Interviewer: The target is a DUF1801 domain-containing protein from Aquiluna borgnonia, and the sequence may be only one domain of it. The binder is a minibinder of 79 residues. Here are both.
Target sequence: MLAELRKVILSASSEITEDVKWKMPSKPLGSPTWELEGIICVADYLKNAVRLTFPKGAQVQDPQGLFNSRLDSKVARAINFEEQDQIPAEGLRQLVLEAAAVNQNLKPKK
Starting binder sequence: SLDAVIEFLERVRAEASASNARELRELIDYLRRQRGSGLSPEEILDLVAVNIANMDDEDGYSDKEFNAIMDGVRARLAQ

Predicted starting complex, target first:
Amino acid sequence: MLAELRKVILSASSEITEDVKWKMPSKPLGSPTWELEGIICVADYLKNAVRLTFPKGAQVQDPQGLFNSRLDSKVARAINFEEQDQIPAEGLRQLVLEAAAVNQNLKPKK
Amino acid sequence: SLDAVIEFLERVRAEASASNARELRELIDYLRRQRGSGLSPEEILDLVAVNIANMDDEDGYSDKEFNAIMDGVRARLAQ
Repeated sequence: MLAELRKVILSASSEITEDVKWKMPSKPLGSPTWELEGIICVADYLKNAVRLTFPKGAQVQDPQGLFNSRLDSKVARAINFEEQDQIPAEGLRQLVLEAAAVNQNLKPKK
Repeated sequence: SLDAVIEFLERVRAEASASNARELRELIDYLRRQRGSGLSPEEILDLVAVNIANMDDEDGYSDKEFNAIMDGVRARLAQ
């Protein structure tokens, strides 16, 4: 699941970078993080799911309805992928680009 | 400031369930380790948002509680 998510996310744009952040005793290897002028999303293992959290997700356009968690948050959104779920690759790439656009619009432009 | 955020999160932890308190302890300890590292307000907001958003099981935070915590964090970053 995570390896496939990684491939789809990186395929959305060549400018997207990958890092591992926020090492803690409960996640000593940290959380995979994808960025373009800020964090796009972060992956974490939950008990029964791989979860992508978009920290600015409330500002991200989601016309295909991919977000399935934190839907009433004013801040974040998330997608819980269970083991049997198929990744909607084209939809996810678009969602990733929308999240990147939020970061780019928060930066000053000349 | 980062110190104000840490102090606020300690108060949140003091009233949290045992499960949420354990997760908050790790987040708070991480933030303490980042003192002096140049972590931006945006980075702090994203770190806290993701970690609190993950506290959504039976004992976790509702969206309303999550929103209130993030409002508190944002206010302390403006100080």
What does the binding site look like, and how do we know what a mutation does there?

Designer: The site is a patch of loops and strands, rich in positive charge. In the starting design, binder helix 2 lies over the target loop from Trp22 to Ser26. Helix 3 crosses target strand residues Val42, Asp44, Arg51 and Thr53 and reaches Pro55 and Lys56. Helix 4 and the loop before it cover the target's Arg70 to Ala76. As for how we know, structures and binding effects alike are computed, judged in silico by how a model rates the interface, and nothing is measured.

Interviewer: I wonder if you could help me understand the effect of S17N with N54Q on how well the binder recognises the target.

Designer: Ser17 sits in a binder loop with no steady target contact. Asn54, on helix 3, hydrogen-bonds to the target's Asp44, Arg51 and Thr53. Recognition is predicted to improve, so both mutations enter the template. Gln54 now bonds to Lys27 and Asp44, and it both packs against Arg51 and bonds to it through its own backbone. The longer amide probably helps by reaching Lys27, though the two mutations aren't separated. Asn17 still touches nothing steadily.

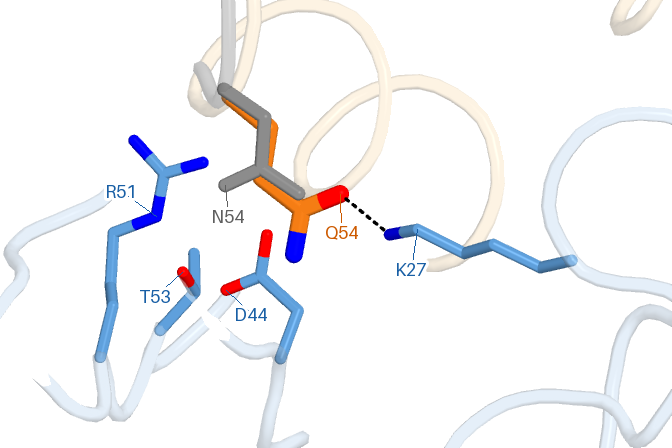
N54Q, with the old side chain in gray, the new one in orange and target residues Lys27, Asp44, Arg51 and Thr53 in blue. Throughout, dashed lines are the polar contacts of just the one model drawn; the discussion ignores those that don't recur across predictions.

Interviewer: I'm curious, and would appreciate your insight, about whether L47F plus S62D is predicted to leave the target bound more firmly than the template does.

Designer: Leu47, on helix 3, packs against the target's Trp22, and Ser62, in the loop before helix 4, is only marginally near Arg70. Yes, more firmly, by prediction, and the template takes on both. Phe47 covers Met24 as well as Trp22, and Asp62 gains a backbone hydrogen bond to Arg70. A larger aromatic plausibly suits this greasy spot, and a negative charge suits the neighbourhood of Arg70, but the pair shares the credit.

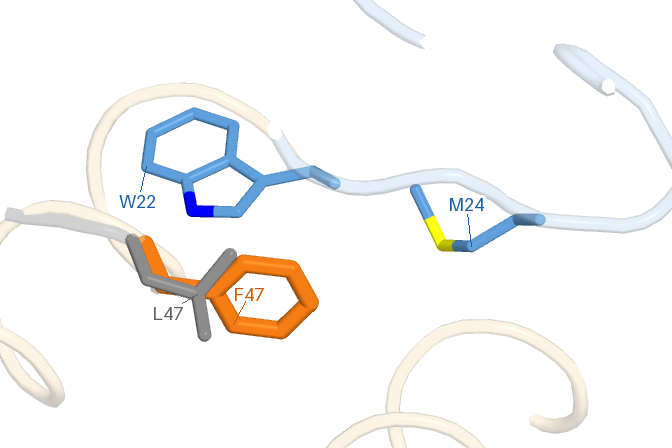
L47F beside target residues Trp22 and Met24.

Interviewer: Is the E26R variant predicted to be the better binder here?

Designer: Glu26, on helix 2, packs against the target's Met24, Pro25 and Ser26, and hydrogen-bonds to Ser26's side chain and backbone. No, it is predicted to be far worse, and the template keeps Glu26. Arg26 holds on to Ser26 alone, without the bond to its backbone. Arg33 and Gln54 also lose hydrogen bonds to the target. The likely reason is that a long positive side chain replaces a compact negative one close to Lys23 and Lys27.

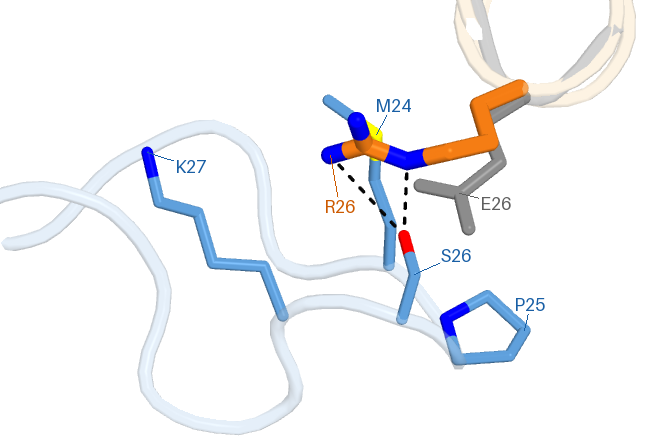
E26R beside target residues Met24, Pro25, Ser26 and Lys27.

Interviewer: Can you tell me, please, whether binding to the target is predicted to get worse or better with the F66L, D71N variant?

Designer: Both residues are on helix 4. Phe66 packs against the target's Arg70, Ser73, Val75 and Ala76, while Asp71 forms a salt bridge with Lys74. Worse, most likely, so neither is adopted. Leu66 reaches only Arg70 and Val75, and Asn71 has no steady contact. Losing a ring and a charge together would fit the result, but the share of each is unknown.

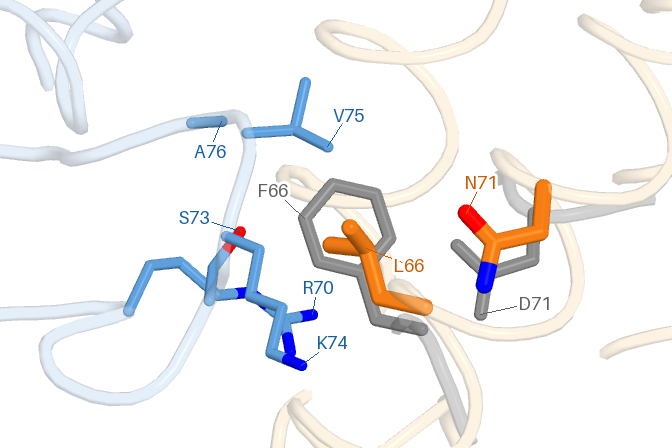
F66L and D71N beside target residues Arg70, Ser73, Lys74, Val75 and Ala76.

Interviewer: Does the F66Y variant outperform the template at predicted binding?

Designer: This is the same Phe66, packed against Arg70, Ser73, Val75 and Ala76. Yes, it is predicted to outperform, and Tyr66 joins the template. Tyr66 still packs against Arg70, Ser73 and Val75, and it trades packing on Ala76 for a hydrogen bond to that residue's backbone. As the mutation is alone, the gain is its own: probably the ring stays useful while the added hydroxyl finds a polar partner.

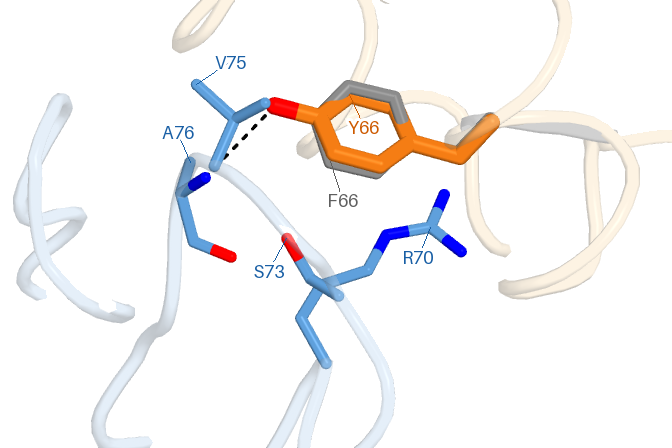
F66Y beside target residues Arg70, Ser73, Val75 and Ala76.

Interviewer: Sort D63R into one of three predicted bins: stronger binder, weaker binder, or no change.

Designer: Asp63, on helix 4, forms a salt bridge with the target's Arg70 and hydrogen-bonds to the backbone of Asp72, despite sitting near that residue's like charge. Weaker binder, by a large predicted margin; Asp63 stays. Arg63 makes no steady contact, and links from Asp56, Tyr61 and Asp62 to the target vanish too. Putting a positive charge opposite Arg70 likely causes repulsion where there was attraction.

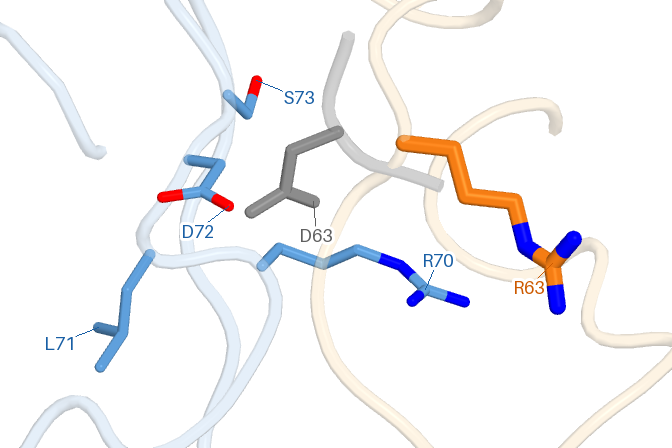
D63R beside target residues Arg70, Leu71, Asp72 and Ser73.

Interviewer: I wonder if you could help me understand the effect of D63Y with Y66W on how well the binder recognises the target.

Designer: Asp63 has the salt bridge to Arg70 and the bond to Asp72's backbone; Tyr66 packs on Arg70, Ser73 and Val75 and bonds to Ala76's backbone. Recognition is predicted to suffer badly, and the template is unchanged. Tyr63 merely packs against Asp72, and Trp66 keeps only Arg70 and Ser73. The lost charge pairing with Arg70 is a likely contributor, though the mutations can't be told apart.

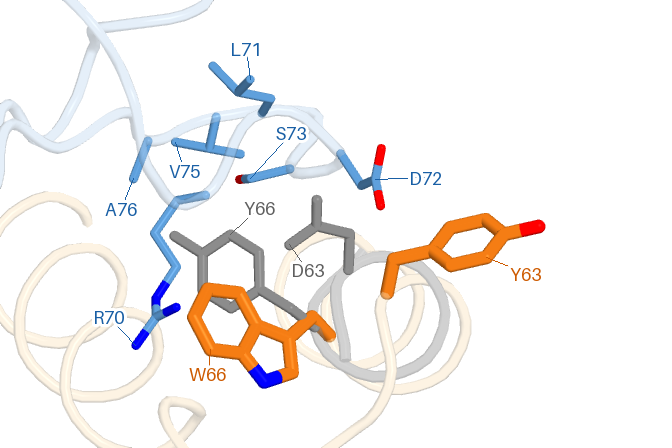
D63Y and Y66W beside target residues including Arg70, Asp72, Ser73, Val75 and Ala76.

Interviewer: I'm curious, and would appreciate your insight, about whether E26F plus Y30M is predicted to leave the target bound more firmly than the template does.

Designer: Glu26 packs along Met24, Pro25 and Ser26 and hydrogen-bonds to Ser26; Tyr30, one turn further along helix 2, packs on Trp22 and Met24. No, much less firmly, by prediction, and both originals remain. Phe26 still packs on Met24 and Pro25, but it can't replace the hydrogen bonds to Ser26, which may be the main cost. Met30 keeps Tyr30's two contacts, yet Leu27 and Phe47 lose theirs with Met24.

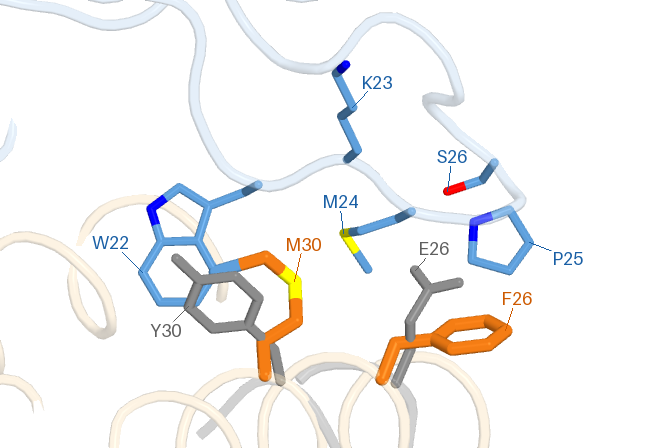
E26F and Y30M beside target residues Trp22, Lys23, Met24, Pro25 and Ser26.

Interviewer: Is the F47L, M55F variant predicted to be the better binder here?

Designer: Phe47 packs on the target's Trp22 and Met24, and Met55, in the loop after helix 3, gives a backbone hydrogen bond to Arg70. No, it is predicted to be far worse, and is set aside. Leu47 touches Trp22 but not Met24, and Phe55 has only a marginal contact with Arg51. Less hydrophobic cover over Met24 may matter, as may the lost bond to Arg70; the pair doesn't say which.

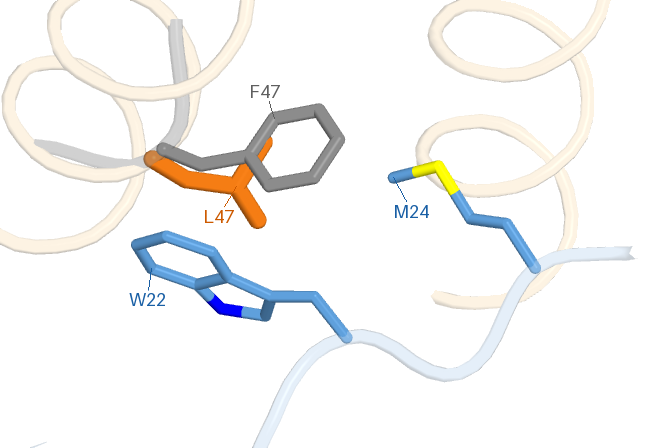
F47L beside target residues Trp22 and Met24.

Interviewer: Can you tell me, please, whether binding to the target is predicted to get worse or better with the A49L, D63Q variant?

Designer: Ala49, on helix 3, just grazes Pro55, Val75 and Ala76, while Asp63 pairs with Arg70. Much worse, most likely, so the template holds. Leu49 does pack on Pro55 and Val75, but Asp46 loses its salt bridge with Lys56. Gln63 rests on Asp72 and Ser73 with no charge to offer Arg70, a likely part of the loss.

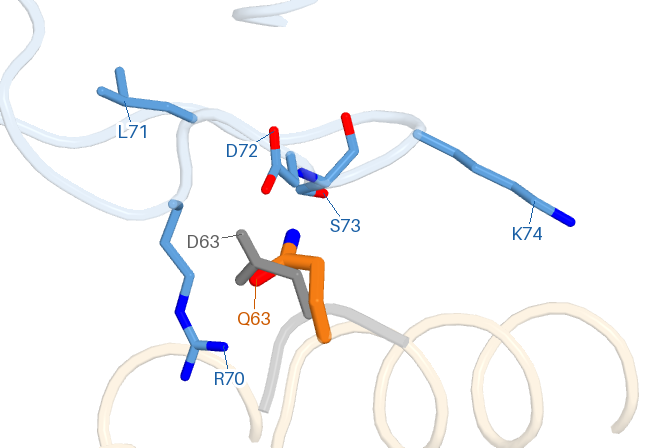
D63Q beside target residues Arg70, Leu71, Asp72, Ser73 and Lys74.

Interviewer: Does the A53G, Y66W variant outperform the template at predicted binding?

Designer: Ala53, near the end of helix 3, packs on Arg70 and bonds to it through its backbone; Tyr66 has its packing and its bond to Ala76's backbone. No, it is predicted to underperform heavily, and neither mutation is kept. Gly53 retains the backbone bond but not the packing. Trp66 packs on Ser73, Val75 and Ala76 without the hydrogen bond. Gln54 also loses its hold on Lys27 and Arg51, and the contacts don't show which mutation is to blame.

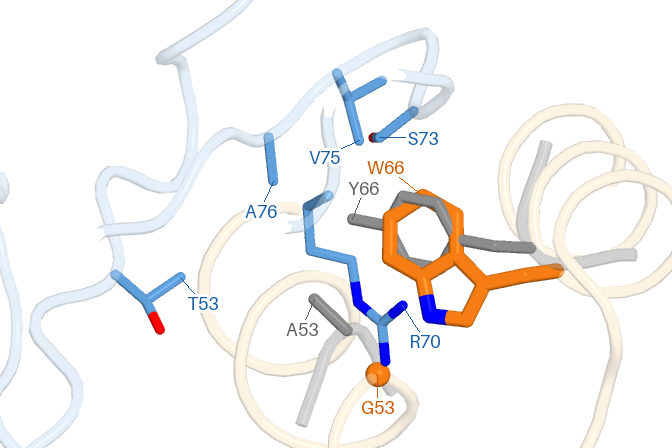
A53G and Y66W beside target residues Thr53, Arg70, Ser73, Val75 and Ala76.

Interviewer: Sort Q54F with D56N into one of three predicted bins: stronger binder, weaker binder, or no change.

Designer: Gln54 bonds to Lys27, Asp44 and Arg51, and Asp56, in the following loop, forms a salt bridge with Arg51. Weaker binder, by a large predicted margin, so both stay as they were. Phe54 packs on Asp44 and Leu46, and Asn56 rests on Arg70. A side chain that can't hydrogen-bond and one that has lost its charge both seem poorly matched to this polar stretch.

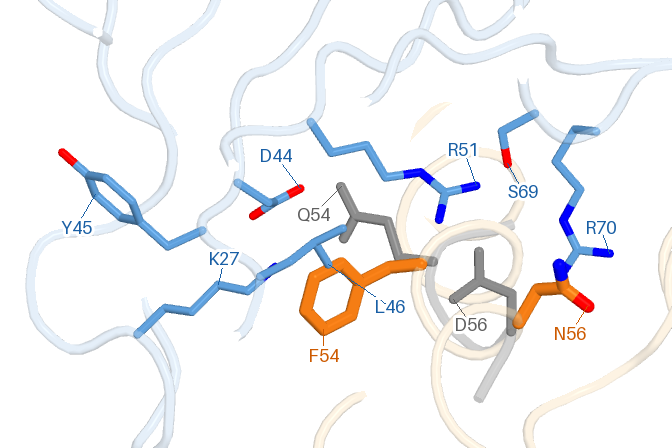
Q54F and D56N beside target residues including Lys27, Asp44, Leu46, Arg51 and Arg70.

Interviewer: I wonder if you could help me understand the effect of R33M with Q54D on how well the binder recognises the target.

Designer: Arg33, on helix 2, lies just within reach of Lys23 and Met24, and Gln54 makes its bonds to Lys27, Asp44 and Arg51. Recognition is predicted to suffer severely, and the template carries on unaltered. Asp54 gains a salt bridge with Arg51 and a hydrogen bond to Thr53, but it sits near Asp44, so like charges may offset the gain. Met33 has no steady contact, and its share is unclear.

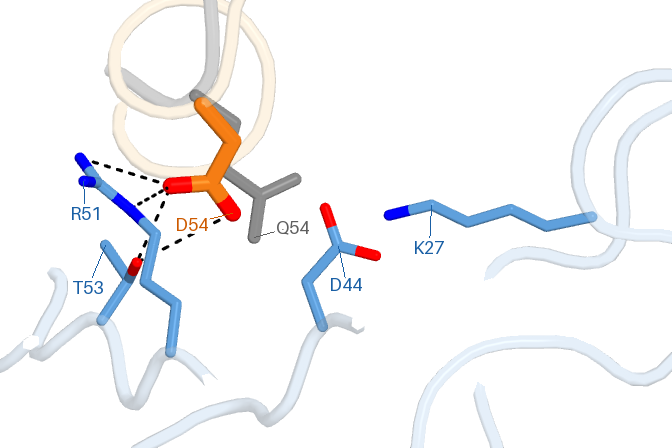
Q54D beside target residues Lys27, Asp44, Arg51 and Thr53.

Interviewer: I'm curious, and would appreciate your insight, about whether D63K is predicted to leave the target bound more firmly than the template does.

Designer: Asp63 again starts with its salt bridge to Arg70 and its bond to Asp72's backbone. No, far less firmly, by prediction, and Asp63 is retained. Lys63 packs on Asp72 but forms no salt bridge there. Like charge facing Arg70 is the probable problem. Gln54 and Asp56 also lose bonds to the target's strands.

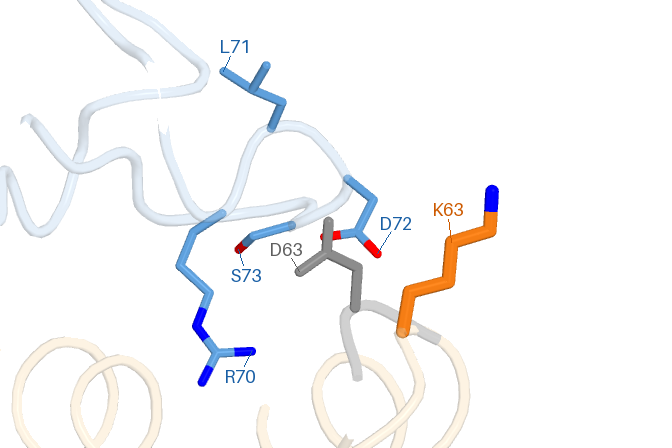
D63K beside target residues Arg70, Leu71, Asp72 and Ser73.

Interviewer: Is the A49V, Y61R variant predicted to be the better binder here?

Designer: Ala49 only brushes Pro55, Val75 and Ala76, and Tyr61, in the loop before helix 4, bonds to Arg70 through its backbone. No, it is predicted to be far worse, and the template is untouched. Val49 packs on Pro55 and Val75, while Arg61 has no steady contact. A new positive charge near Arg70 is a plausible cost, but the mutations aren't separated.

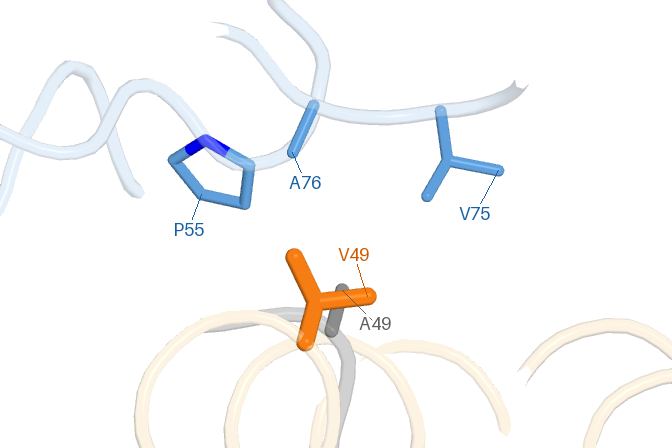
A49V beside target residues Pro55, Val75 and Ala76.

Interviewer: Can you tell me, please, whether binding to the target is predicted to get worse or better with the N51V variant?

Designer: Asn51, on helix 3, is only loosely near Trp22, Met24 and Lys27. Much worse, most likely, so Asn51 remains. Val51 keeps a faint touch on Met24, while Leu27 and Phe47 stop packing there and Tyr66 loses its hydrogen bond to Ala76's backbone. Swapping a polar side chain for a greasy one may disturb its surroundings, but the contacts don't fully explain so large a drop.

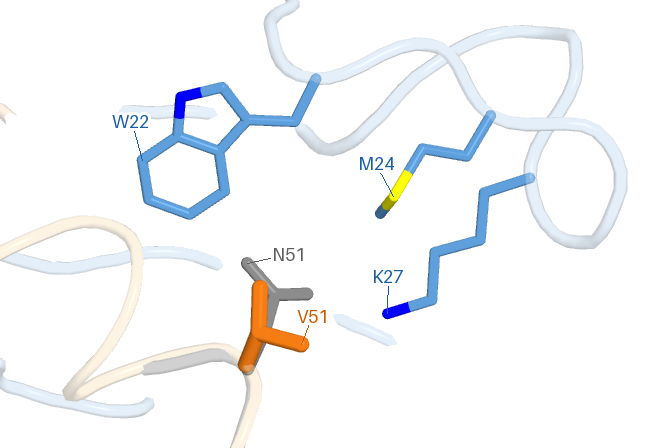
N51V beside target residues Trp22, Met24 and Lys27.

Interviewer: Does the F47I, M55W variant outperform the template at predicted binding?

Designer: Phe47 covers Trp22 and Met24, and Met55 supplies its backbone bond to Arg70. No, it is predicted to underperform by a wide margin, and both are dropped. Ile47 packs on Trp22 only, and Trp55 barely meets Arg51 and Arg70. Losing the aromatic ring over Met24 probably contributes, alongside the missing bond at 55.

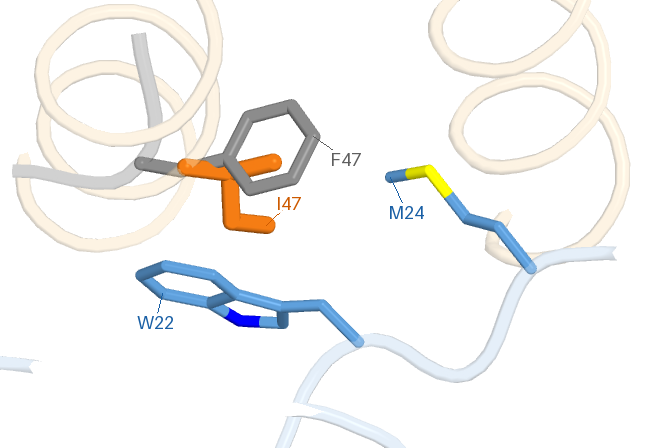
F47I beside target residues Trp22 and Met24.

Interviewer: Sort E26Q with M55Q into one of three predicted bins: stronger binder, weaker binder, or no change.

Designer: Glu26 packs on Met24, Pro25 and Ser26 and hydrogen-bonds to Ser26, and Met55 has its backbone bond to Arg70. Weaker binder, by a large predicted margin; the template keeps both. Gln26 preserves nearly everything except the packing on Met24, whereas Gln55 loses the bond to Arg70. The contacts at 26 don't explain the size of the drop, and the pair leaves the cause open.

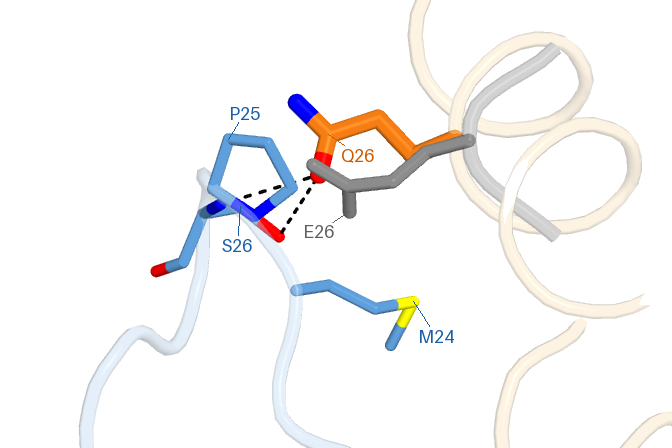
E26Q beside target residues Met24, Pro25 and Ser26.

Interviewer: I wonder if you could help me understand the effect of E42S with D71E on how well the binder recognises the target.

Designer: Glu42, at the start of helix 3, forms salt bridges with the target's Lys56 and Lys107, and Asp71 forms one with Lys74. Recognition is predicted to suffer, and neither mutation is adopted. Ser42 hardly meets Lys56, and Glu71 makes no steady contact although it keeps the charge. Lost pairing with lysines is the likely reason, with the shares unresolved.

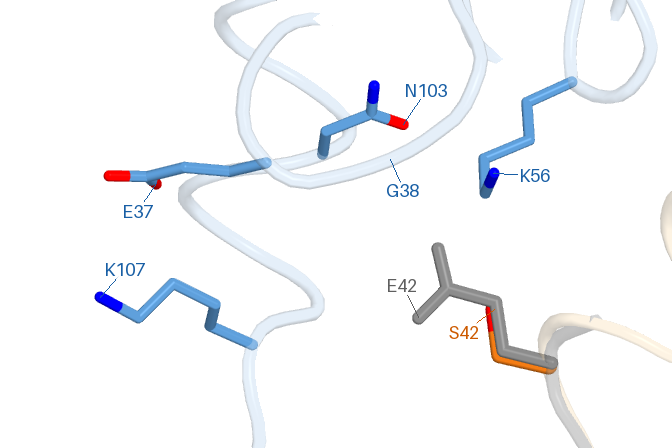
E42S beside target residues including Lys56, Asn103 and Lys107.

Interviewer: So which design stands as the overall best?

Designer: The one carrying S17N, L47F, N54Q, S62D and F66Y, which is predicted to bind far better than the start.
Final binder sequence: SLDAVIEFLERVRAEANASNARELRELIDYLRRQRGSGLSPEEILDFVAVNIAQMDDEDGYDDKEYNAIMDGVRARLAQ

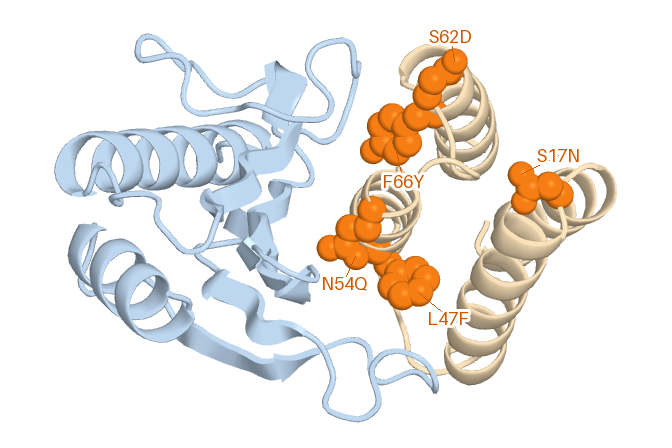
The whole final complex, with the target in pale blue, the binder in pale orange and the side chains that differ from the start as orange spheres.

Interviewer: What, then, does this target want from a binder?

Designer: The predictions favor negative charge facing its lysines and arginines. Asp63 opposite Arg70 is the clearest case: Arg and Lys each fail there alone, and Tyr and Gln fail in pairs. Glu42 near Lys56 and Lys107, Asp56 near Arg51 and Asp71 near Lys74 look useful too, on paired evidence only. At 26, the predictions favor Glu against Ser26; Arg is costly by itself, and Phe and Gln do badly in company.

Over Trp22 and Met24 they favor a broad aromatic at 47, with Leu and Ile weaker in pairs. At 66 they favor Tyr, a ring with a polar tip; Leu and Trp fare worse, but always with a partner mutation. At 54 they favor Gln, a neutral side chain able to hydrogen-bond, over Phe or Asp, again from pairs. Asn51 is best left alone, even though its contacts are faint. The main things to avoid are positive charge near Arg70 and greasy replacements where the binder makes polar contacts. Whether any of these designs really binds remains unknown.